Client: My target is a CheW-like domain-containing protein. The site is mostly loops, where positively charged side chains sit among hydrophobic ones and exposed backbone. How can an antibody satisfy all three?

The target sequence is: MIEQNFIQKTALDVSLITLVDRTLALPSSAIVEVIHVIVPQVVGKMPRWFLGFLPWQGLRIPFVSFEGICGAGFKINNTSNILILKTITPTLQCKFIALLIQDVPMVCPITEDMVIDVVGDLSKYELENIKINEFVAKIPDIPSVEKLLVQTGVLV

The starting Fv is: VH: QVHLQQSGAELLRPGTSVKMSCKASGYTFTNYYIGWTKQRPGHGLEWIGDIDPKFGFVNYNEKFKGKATLTADKSSSTAYMQFSSLTSEDSAIYYCAREAMDRYVRGVMDYWGQGTSVTVSS VL: DIILTQDELSNPVTSGESVSISCRSSKSLDDLIFKNQLNWFLQRPGQSPQLLIYLVSKRFSGVSDRFSGSGSGTDFTLEISRVKAEDVGVYYCQQDLGGRVTFGGGTKLEIK

Predicted structure:
């Protein structure tokens, strides 16, 4: 009885995020809002994956293409959405970043034992390839993305 | 005066690799991407990919993923492209070009190198 | 990927006349942020490509005002007025939407 150290994990809500060439898996609690795509404030002489600064709730937050950061192509069209995420790194003054996404996220209630590691290529901004039910997804390295944005000067 | 000087012609055997260079002068190297384009005789232009020399980000045409490797050396203002597992279909002229980005413009290839001729013997 | 289709000119062009070169895109180039990223290049025989027109209609530095570009969405045109011998070569359209660059197949201009 007392040697049983396991905490029965309750279902965790995971959001599956559709990009152009991949699906991301994120805890649903990390997502603040999903909005329809809007035109950001464009800044010159930045990497192609930096889409500009998004006016959101009185703030100016960085708006990026995650697959672009990973070296893939992306596109912005009328059906694209914007995913507003909480930042993870505690020292950041800016508490939010925005990702370009291609569909409304799908929420999957899962337990840890439902997540299956799978073999596949990973960029340096991706931690794992996983399978949840029928869906293959990548876990993004959000802290590494935040460090990149600090390096480029768009995230304080 | 913007100038892109490419390395000399290469004659290579199938199955080998080649690394060609593109040395930039007349501008701040890290402020512009360098793009690479393939042209086979009698064929059009085919984009291979580009590199951000400031941060090292690379975009590849899917067709060349795993075939081409783009790198840049900030200290020498030189971009490089390596091709692996050469075949006769890799015989072409390869161009580098500077890609300007402006407020409303994604990468415009404004200045081009003279080209590097690669011939893969059969 | 976005495919750019350029039609061939059927016959050599008479010097001094005007010519129109078409470029059609398989998908609209009307991006919400970077609209109509369509450029035109000339490659003269034995030379590297050179930029003529960017952003559909803007002439690059030093390009003659005989060259003009127009279009939007999927259909684009390069017009060359008072064609000269120096205009001989292959004309390529090029798009850069989402960081994925493609070129048209090229349109060869010859003068009779």
């Amino acid at each position: 009885m007392i040697e049983q150290n396991f905490i029965q994990k309750t279902a965790l809500d995971v959001s599956l995020i559709t990009l152009v060439d991949r699906t991301l898996a994120l805890p649903s609690s990390a997502i603040v809002e999903v909005i329809h795509v809007i035109v950001p404030q464009v800044v010159g002489k930045m990497p192609r994956w930096f889409l500009g600064f998004l006016p959101w709730q009185g703030l100016r937050i960085p708006f990026v293409s995650f697959e672009g950061i990973c070296g893939a192509g992306f596109k912005i069209n009328n059906t694209s959405n914007i995913l507003i995420l909480k930042t993870i790194t505690p020292t950041l003054q800016c508490k939010f970043i925005a990702l370009l996404i291609q569909d409304v996220p799908m929420v999957c209630p899962i337990t840890e034992d439902m997540v299956i590691d799978v073999v596949g290529d990973l960029s340096k901004y991706e931690l794992e390839n996983i399978k949840i039910n029928e869906f293959v997804a990548k876990i993004p390295d959000i802290p590494s993305v935040e460090k990149l944005l600090v390096q480029t000067g768009v995230l304080v | 005066q913007v100038h892109l000087q490419q390395s000399g012609a290469e004659l290579l055997r199938p199955g080998t690799s080649v690394k060609m260079s593109c040395k930039a002068s007349g501008y701040t190297f890290t402020n512009y991407y360098i793009g690479w384009t393939k042209q086979r005789p009698g064929h059009g232009l085919e984009w291979i990919g580009d590199i951000d020399p400031k941060f090292g980000f690379v975009n590849y045409n899917e067709k060349f993923k795993g075939k081409a490797t783009l790198t840049a050396d900030k200290s020498s203002s030189t971009a490089y492209m390596q091709f692996s597992s050469l075949t006769s279909e890799d015989s072409a002229i390869y161009y580098c070009a500077r890609e300007a980005m402006d407020r409303y413009v994604r990468g415009v290839m404004d200045y081009w190198g003279q080209g590097t001729s690669v011939t893969v013997s059969s | 990927d976005i495919i750019l289709t350029q039609d061939e000119l059927s016959n050599p062009v008479t010097s001094g006349e005007s010519v129109s070169i078409s470029c059609r895109s398989s998908k609209s180039l009307d991006d919400l942020i970077f609209k109509n990223q369509l450029n035109w290049f000339l490659q003269r025989p034995g030379q590297s490509p050179q930029l003529l027109i960017y952003l559909v209609s803007k002439r690059f530095s030093g390009v003659s005002d005989r060259f003009s570009g127009s279009g939007s969405g999927t259909d684009f045109t390069l017009e060359i007025s008072r064609v000269k011998a120096e205009d001989v070569g292959v004309y390529y359209c090029q798009q850069d939407l989402g960081g994925r660059v493609t070129f048209g197949g090229g349109t060869k201009l010859e003068i009779k």

Consultant: Every effect on binding here comes from a model's assessment of predicted interfaces, so structures and outcomes alike are computed, not measured. H: and L: mark the antibody's heavy and light chains, and unprefixed residues are the target's. Numbering is sequential along each chain.

At the start, H:D50, H:E99 and L:D96 form salt bridges with R48, while H:Y33 lies against it and hydrogen bonds to its backbone. H:F55 and H:F57 cover a largely hydrophobic patch including P47 and W49. The light chain reaches V37 to V42 and the loop from G73 to N77. Each mutant is compared with the parent sequence, meaning the best design so far.

Client: What happens with H:G107H, L:D31E and L:L32I?

Consultant: Predicted affinity decreases. In CDR-L1, L:L32 rests against V37, I76 and N77, whereas L:D31 only grazes I76 and H:G107 grazes R48. Branching nearer the backbone or added bulk may disturb the fit, but the mutant has no reliable pose to confirm this.

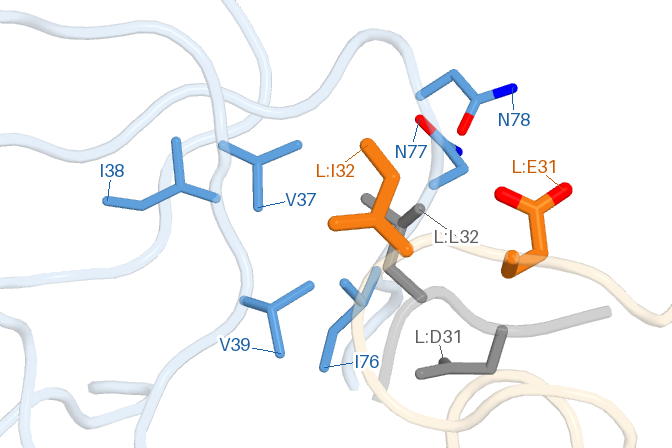
L:L32I and L:D31E near V37, I76 and N77, with old side chains gray, new ones orange and target residues blue. Here and below, any dashes link polar atoms that lie close in one sampled model; the description keeps to bonds found in a majority of the models.

Client: And H:Y32N, H:F55Q and L:G99R?

Consultant: This mutant is predicted to bind more weakly. H:Y32 has no consistent contact, but H:F55 in CDR-H2 covers P47 and T152, which polar glutamine may do poorly. L:G99R also puts positive charge near R48. Either could matter, though the new contacts are uncertain.

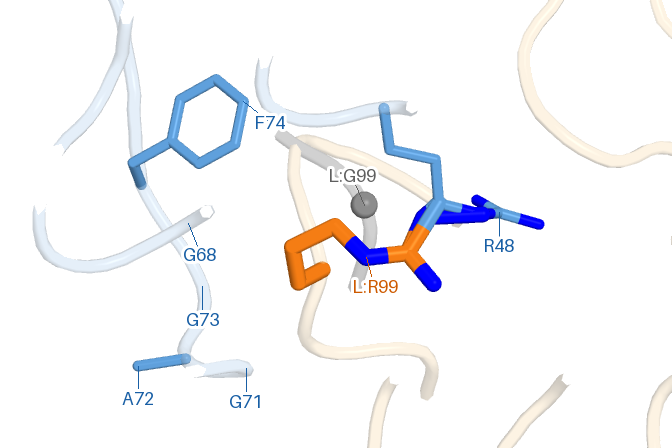
L:G99R with R48, G73 and F74.

Client: What about L:G99R with L:F34I and L:D96E?

Consultant: That combination is less likely to bind, by the model, which cannot place it confidently. L:F34 normally touches V42, and L:D96 pairs with R48. Glutamate keeps the charge but adds a methylene, possibly misaligning the salt bridge. The arginine remains another suspect.

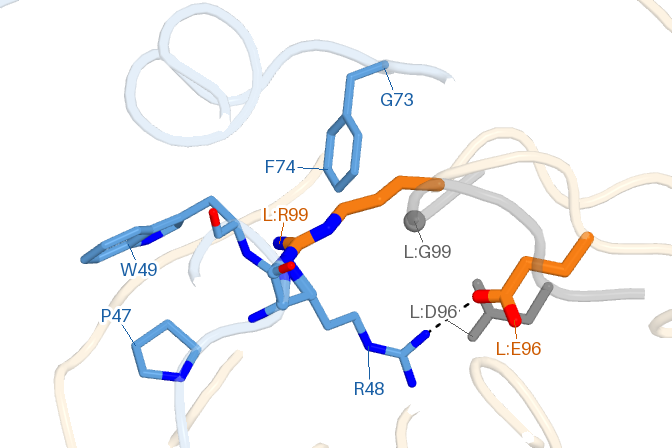
L:G99R and L:D96E around R48 and F74.

Client: How do L:I33L, L:K58N and L:L97I fare?

Consultant: Predicted affinity increases greatly, and this becomes the parent sequence. L:L33 keeps the isoleucine's contacts with P40 and I76 and adds V42, so leucine's shape may suit this hydrophobic patch. L:I97 gives up packing against K75 and just brushes F74, while neither residue at L:58 holds a contact. Elsewhere, H:Y33 gains a hydrogen bond to the M46 backbone, H:D102 a salt bridge with K45, and H:R103 contact with V43. No single substitution can be credited.

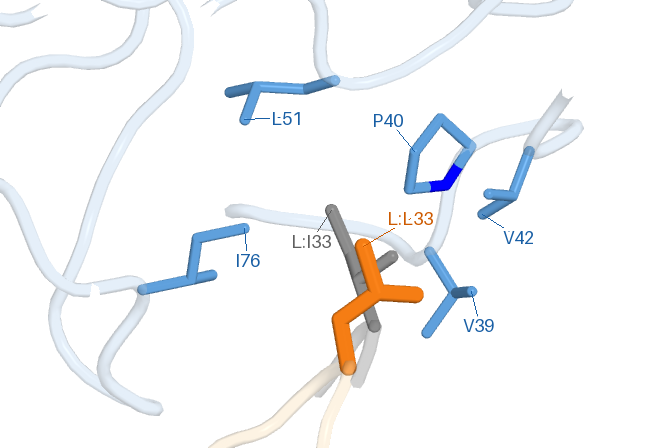
L:I33L among P40, V42 and I76.

Client: What do H:F57Y, H:E99L and L:R100T do?

Consultant: They are expected to reduce affinity sharply. In the parent sequence, H:E99 in CDR-H3 pairs with R48, H:F57 meets W49 and I69, and L:R100 lies against G73. No dependable pose emerges, but leucine cannot form a salt bridge, making that loss a plausible contributor.

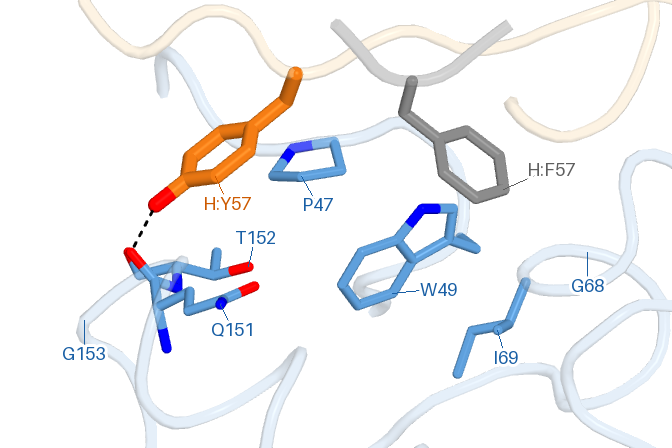
H:F57Y beside P47, W49 and I69.

Client: And H:D50I, H:F55L and H:Y104D?

Consultant: The model finds binding far less likely and leaves the pose unresolved. H:D50I removes another acidic partner of R48. H:F55L takes the flat ring away from M46, P47 and T152, and H:Y104D puts a charge where tyrosine touches nonpolar V42. Each could be costly.

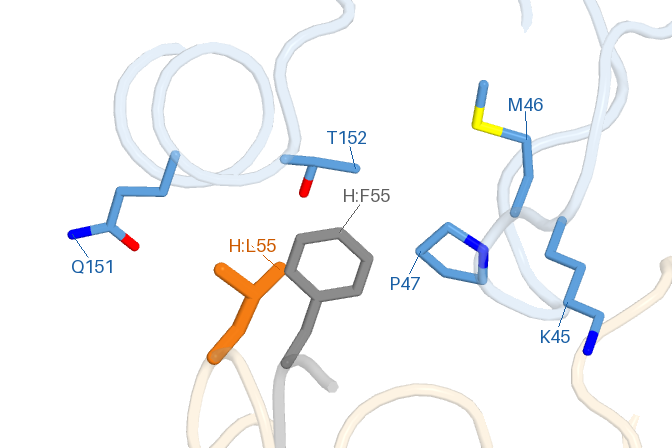
H:F55L near M46, P47 and T152.

Client: How about H:F55Y, H:G107Q and L:G99W?

Consultant: Predicted affinity falls steeply. Both glycines sit at the edge of R48, where larger residues may crowd its partners. Tyrosine adds a hydroxyl near the mostly nonpolar M46 and P47. Without a trustworthy pose, these explanations remain inferences.

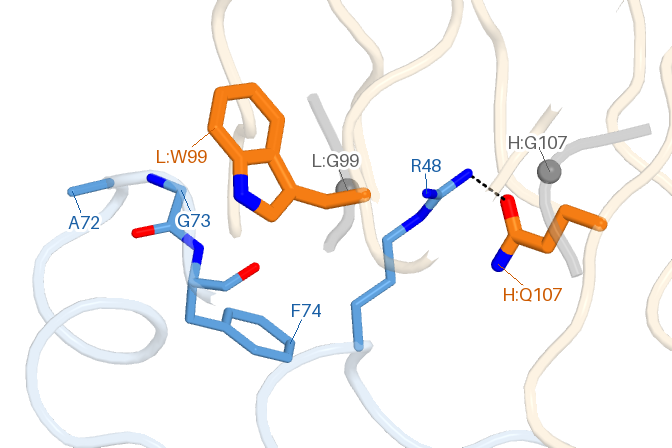
L:G99W and H:G107Q with R48, G73 and F74.

Client: What follows from H:Y33I, H:D52T and L:L33A?

Consultant: Much weaker binding is predicted, with no settled pose. Isoleucine cannot reproduce the tyrosine hydroxyl's hydrogen bonding, and H:Y33 both bonds to the M46 backbone and leans on R48. Alanine is probably too short to span P40, V42 and I76 as L:L33 does. H:D52 only skims M46 and P47.

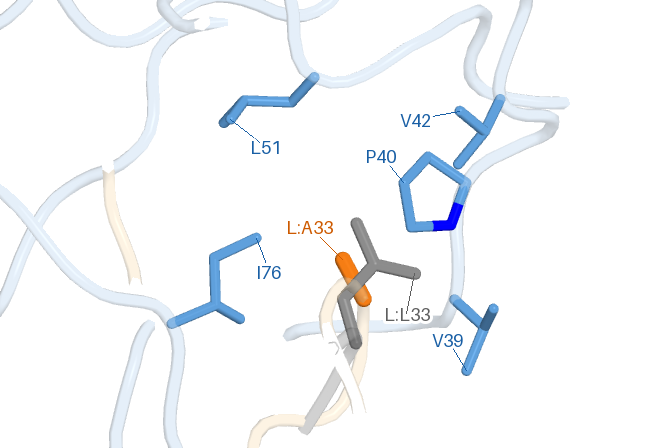
L:L33A among P40, V42 and I76.

Client: And L:K35N, L:I97D and L:G99S?

Consultant: This mutant is predicted to bind far more tightly, and all three substitutions carry forward. In CDR-L3, where glycine merely brushes R48, L:S99 nestles against G73 and F74 and hydrogen bonds to the F74 backbone. A small polar side chain seems suited to this loop, although its effect is not isolated. L:D97 makes only light contact with F74 and I76, and L:35 has no steady contact before or after. H:K65 gains a hydrogen bond to the G71 backbone, H:D52 meets P47 and L:F34 meets I76, while H:M101 loses a backbone hydrogen bond with K45 and H:R103 leaves V43.

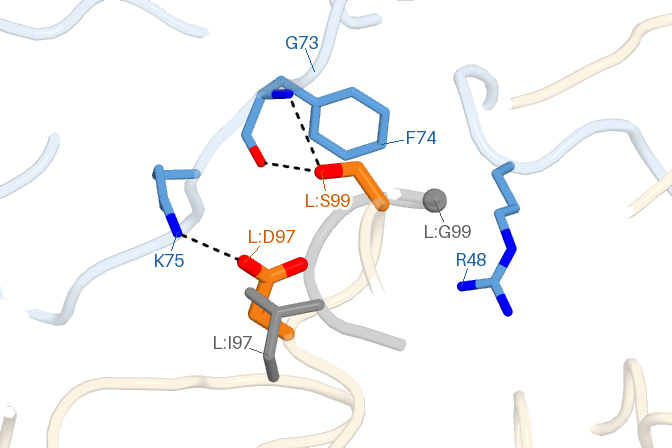
L:G99S and L:I97D beside G73, F74 and K75.

Client: What about H:F57M, H:D102A and L:S99Y?

Consultant: A large drop in affinity is expected. Methionine replaces the ring lying against P47, W49 and L148, and tyrosine probably cannot fit where serine bonds to F74. H:D102 has no persistent contact in this parent sequence. The mutant's own contacts are unresolved.

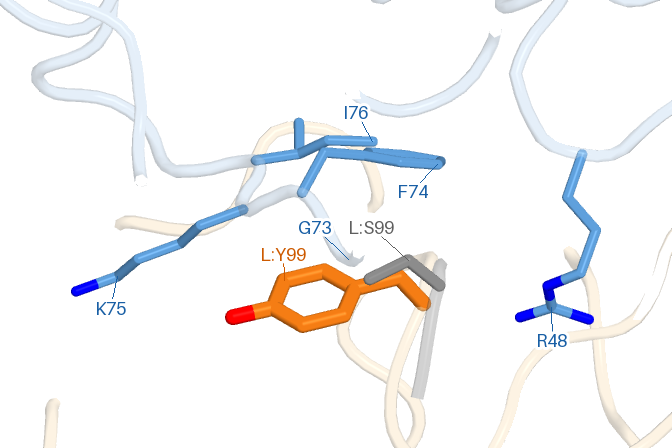
L:S99Y near R48, G73 and F74.

Client: How do H:F55V, L:D30E and L:D31S compare?

Consultant: Predicted affinity decreases greatly. H:V55 loses M46 and scarcely reaches P47 and T152. Both backbone hydrogen bonds from L:30 and L:31 to N78 disappear, although L:S31 bonds to the I76 backbone. Packing is also lost between H:Y33 and R48, H:D52 and P47, and H:F57 and L148, suggesting a wider loosening.

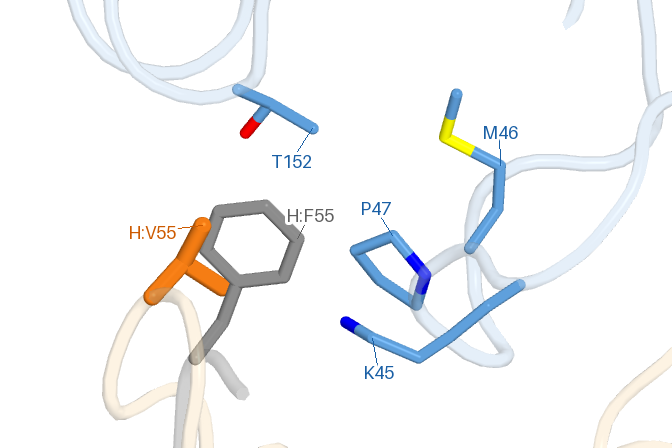
H:F55V with M46, P47 and T152.

Client: And H:F57Y, H:M101E and L:D97Q?

Consultant: By the model, this mutant is much less likely to bind. H:M101 lies along K45, so glutamate might seem attractive there, and L:D97 has only marginal contacts. The hydroxyl added at H:57 may be unwelcome among P47, W49 and L148, but with no reliable pose the cause stays open.

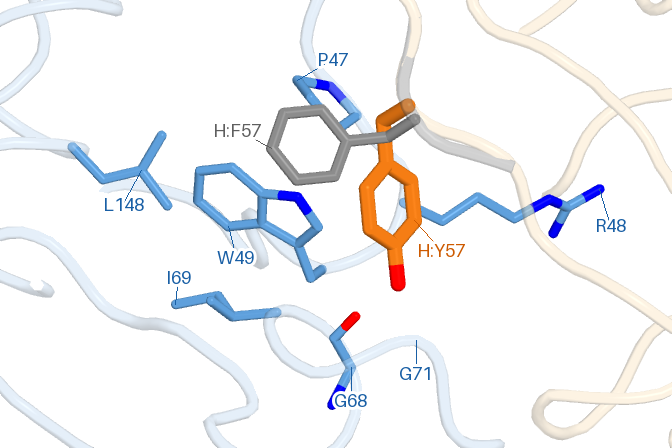
H:F57Y laid onto the parent sequence's pose, near P47, W49 and L148.

Client: What happens with H:N31D, H:R103I and L:R100L?

Consultant: They are expected to enhance affinity, giving a new parent sequence. H:D31 retains contact with K45 and H:I103 with V42, while L:L100 loses the arginine's faint contacts with G71 to G73. Isoleucine is a natural partner for valine, and all three substitutions lower the net charge facing a basic site, which may help. H:Y33 gains P47 and H:Y104 gains V39, although H:R106 now approaches the like charge of R48.

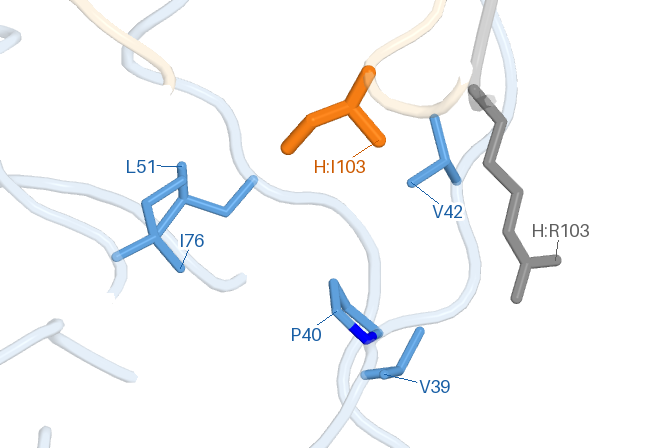
H:R103I near V39, P40 and V42.

Client: And H:Y104M, L:L32T and L:S99I?

Consultant: The mutant is predicted to bind far more weakly. L:I99 touches more residues, adding V20 and K75, but loses serine's hydrogen bond to F74. H:M104 keeps V42 and drops V39, and L:T32 only grazes N78. L:G98 gains a backbone bond with F74, yet H:Y33 loses its bond to M46, H:D50 its packing against R48 and H:D52 its contact with P47. The new contacts apparently fail to compensate.

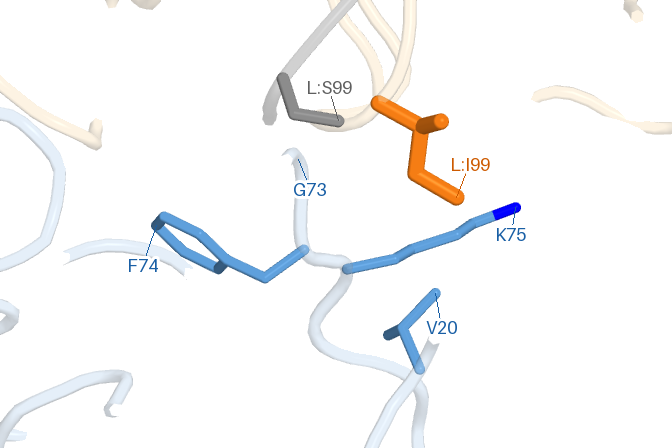
L:S99I with V20, G73, F74 and K75, with the old binder laid onto the new pose.

Client: Which design comes out best overall?

Consultant: The one carrying L:I33L, L:K58N, L:K35N, L:L97D (by way of isoleucine), L:G99S, H:N31D, H:R103I and L:R100L. It is predicted to bind far more tightly than the start, with a confidently modelled interface.

Its sequence is: VH: QVHLQQSGAELLRPGTSVKMSCKASGYTFTDYYIGWTKQRPGHGLEWIGDIDPKFGFVNYNEKFKGKATLTADKSSSTAYMQFSSLTSEDSAIYYCAREAMDIYVRGVMDYWGQGTSVTVSS VL: DIILTQDELSNPVTSGESVSISCRSSKSLDDLLFNNQLNWFLQRPGQSPQLLIYLVSNRFSGVSDRFSGSGSGTDFTLEISRVKAEDVGVYYCQQDDGSLVTFGGGTKLEIK

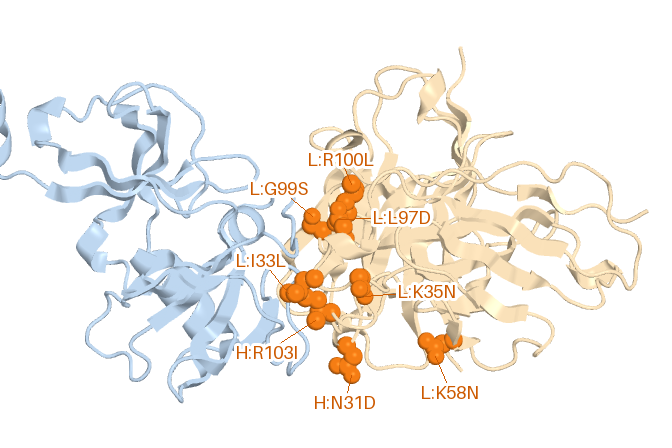
The final complex, with the target pale blue, the binder pale orange and side chains that differ from the start as orange spheres.

Client: So what does this target want from a binder?

Consultant: The predictions favor surrounding R48 with the acids H:D50, H:E99 and L:D96, with H:Y33 supplying a ring and hydrogen bonds to the target backbone. They favor phenylalanines at H:55 and H:57 around P47, and hydrophobic or aromatic residues at L:33, L:34, H:103 and H:104 across V39, V42 and I76. Along the loop from G73 to N78, the preferred design has a small hydrogen-bonding serine at L:99, L:D97 paired with K75, and CDR-L1 backbone bonds to I76 and N78.

Because substitutions come in groups, individual preferences are inferred. Still, the predictions argue against altering the acids around R48, replacing either CDR-H2 phenylalanine even with tyrosine, shortening L:33, or putting bulky side chains at L:99 or H:107.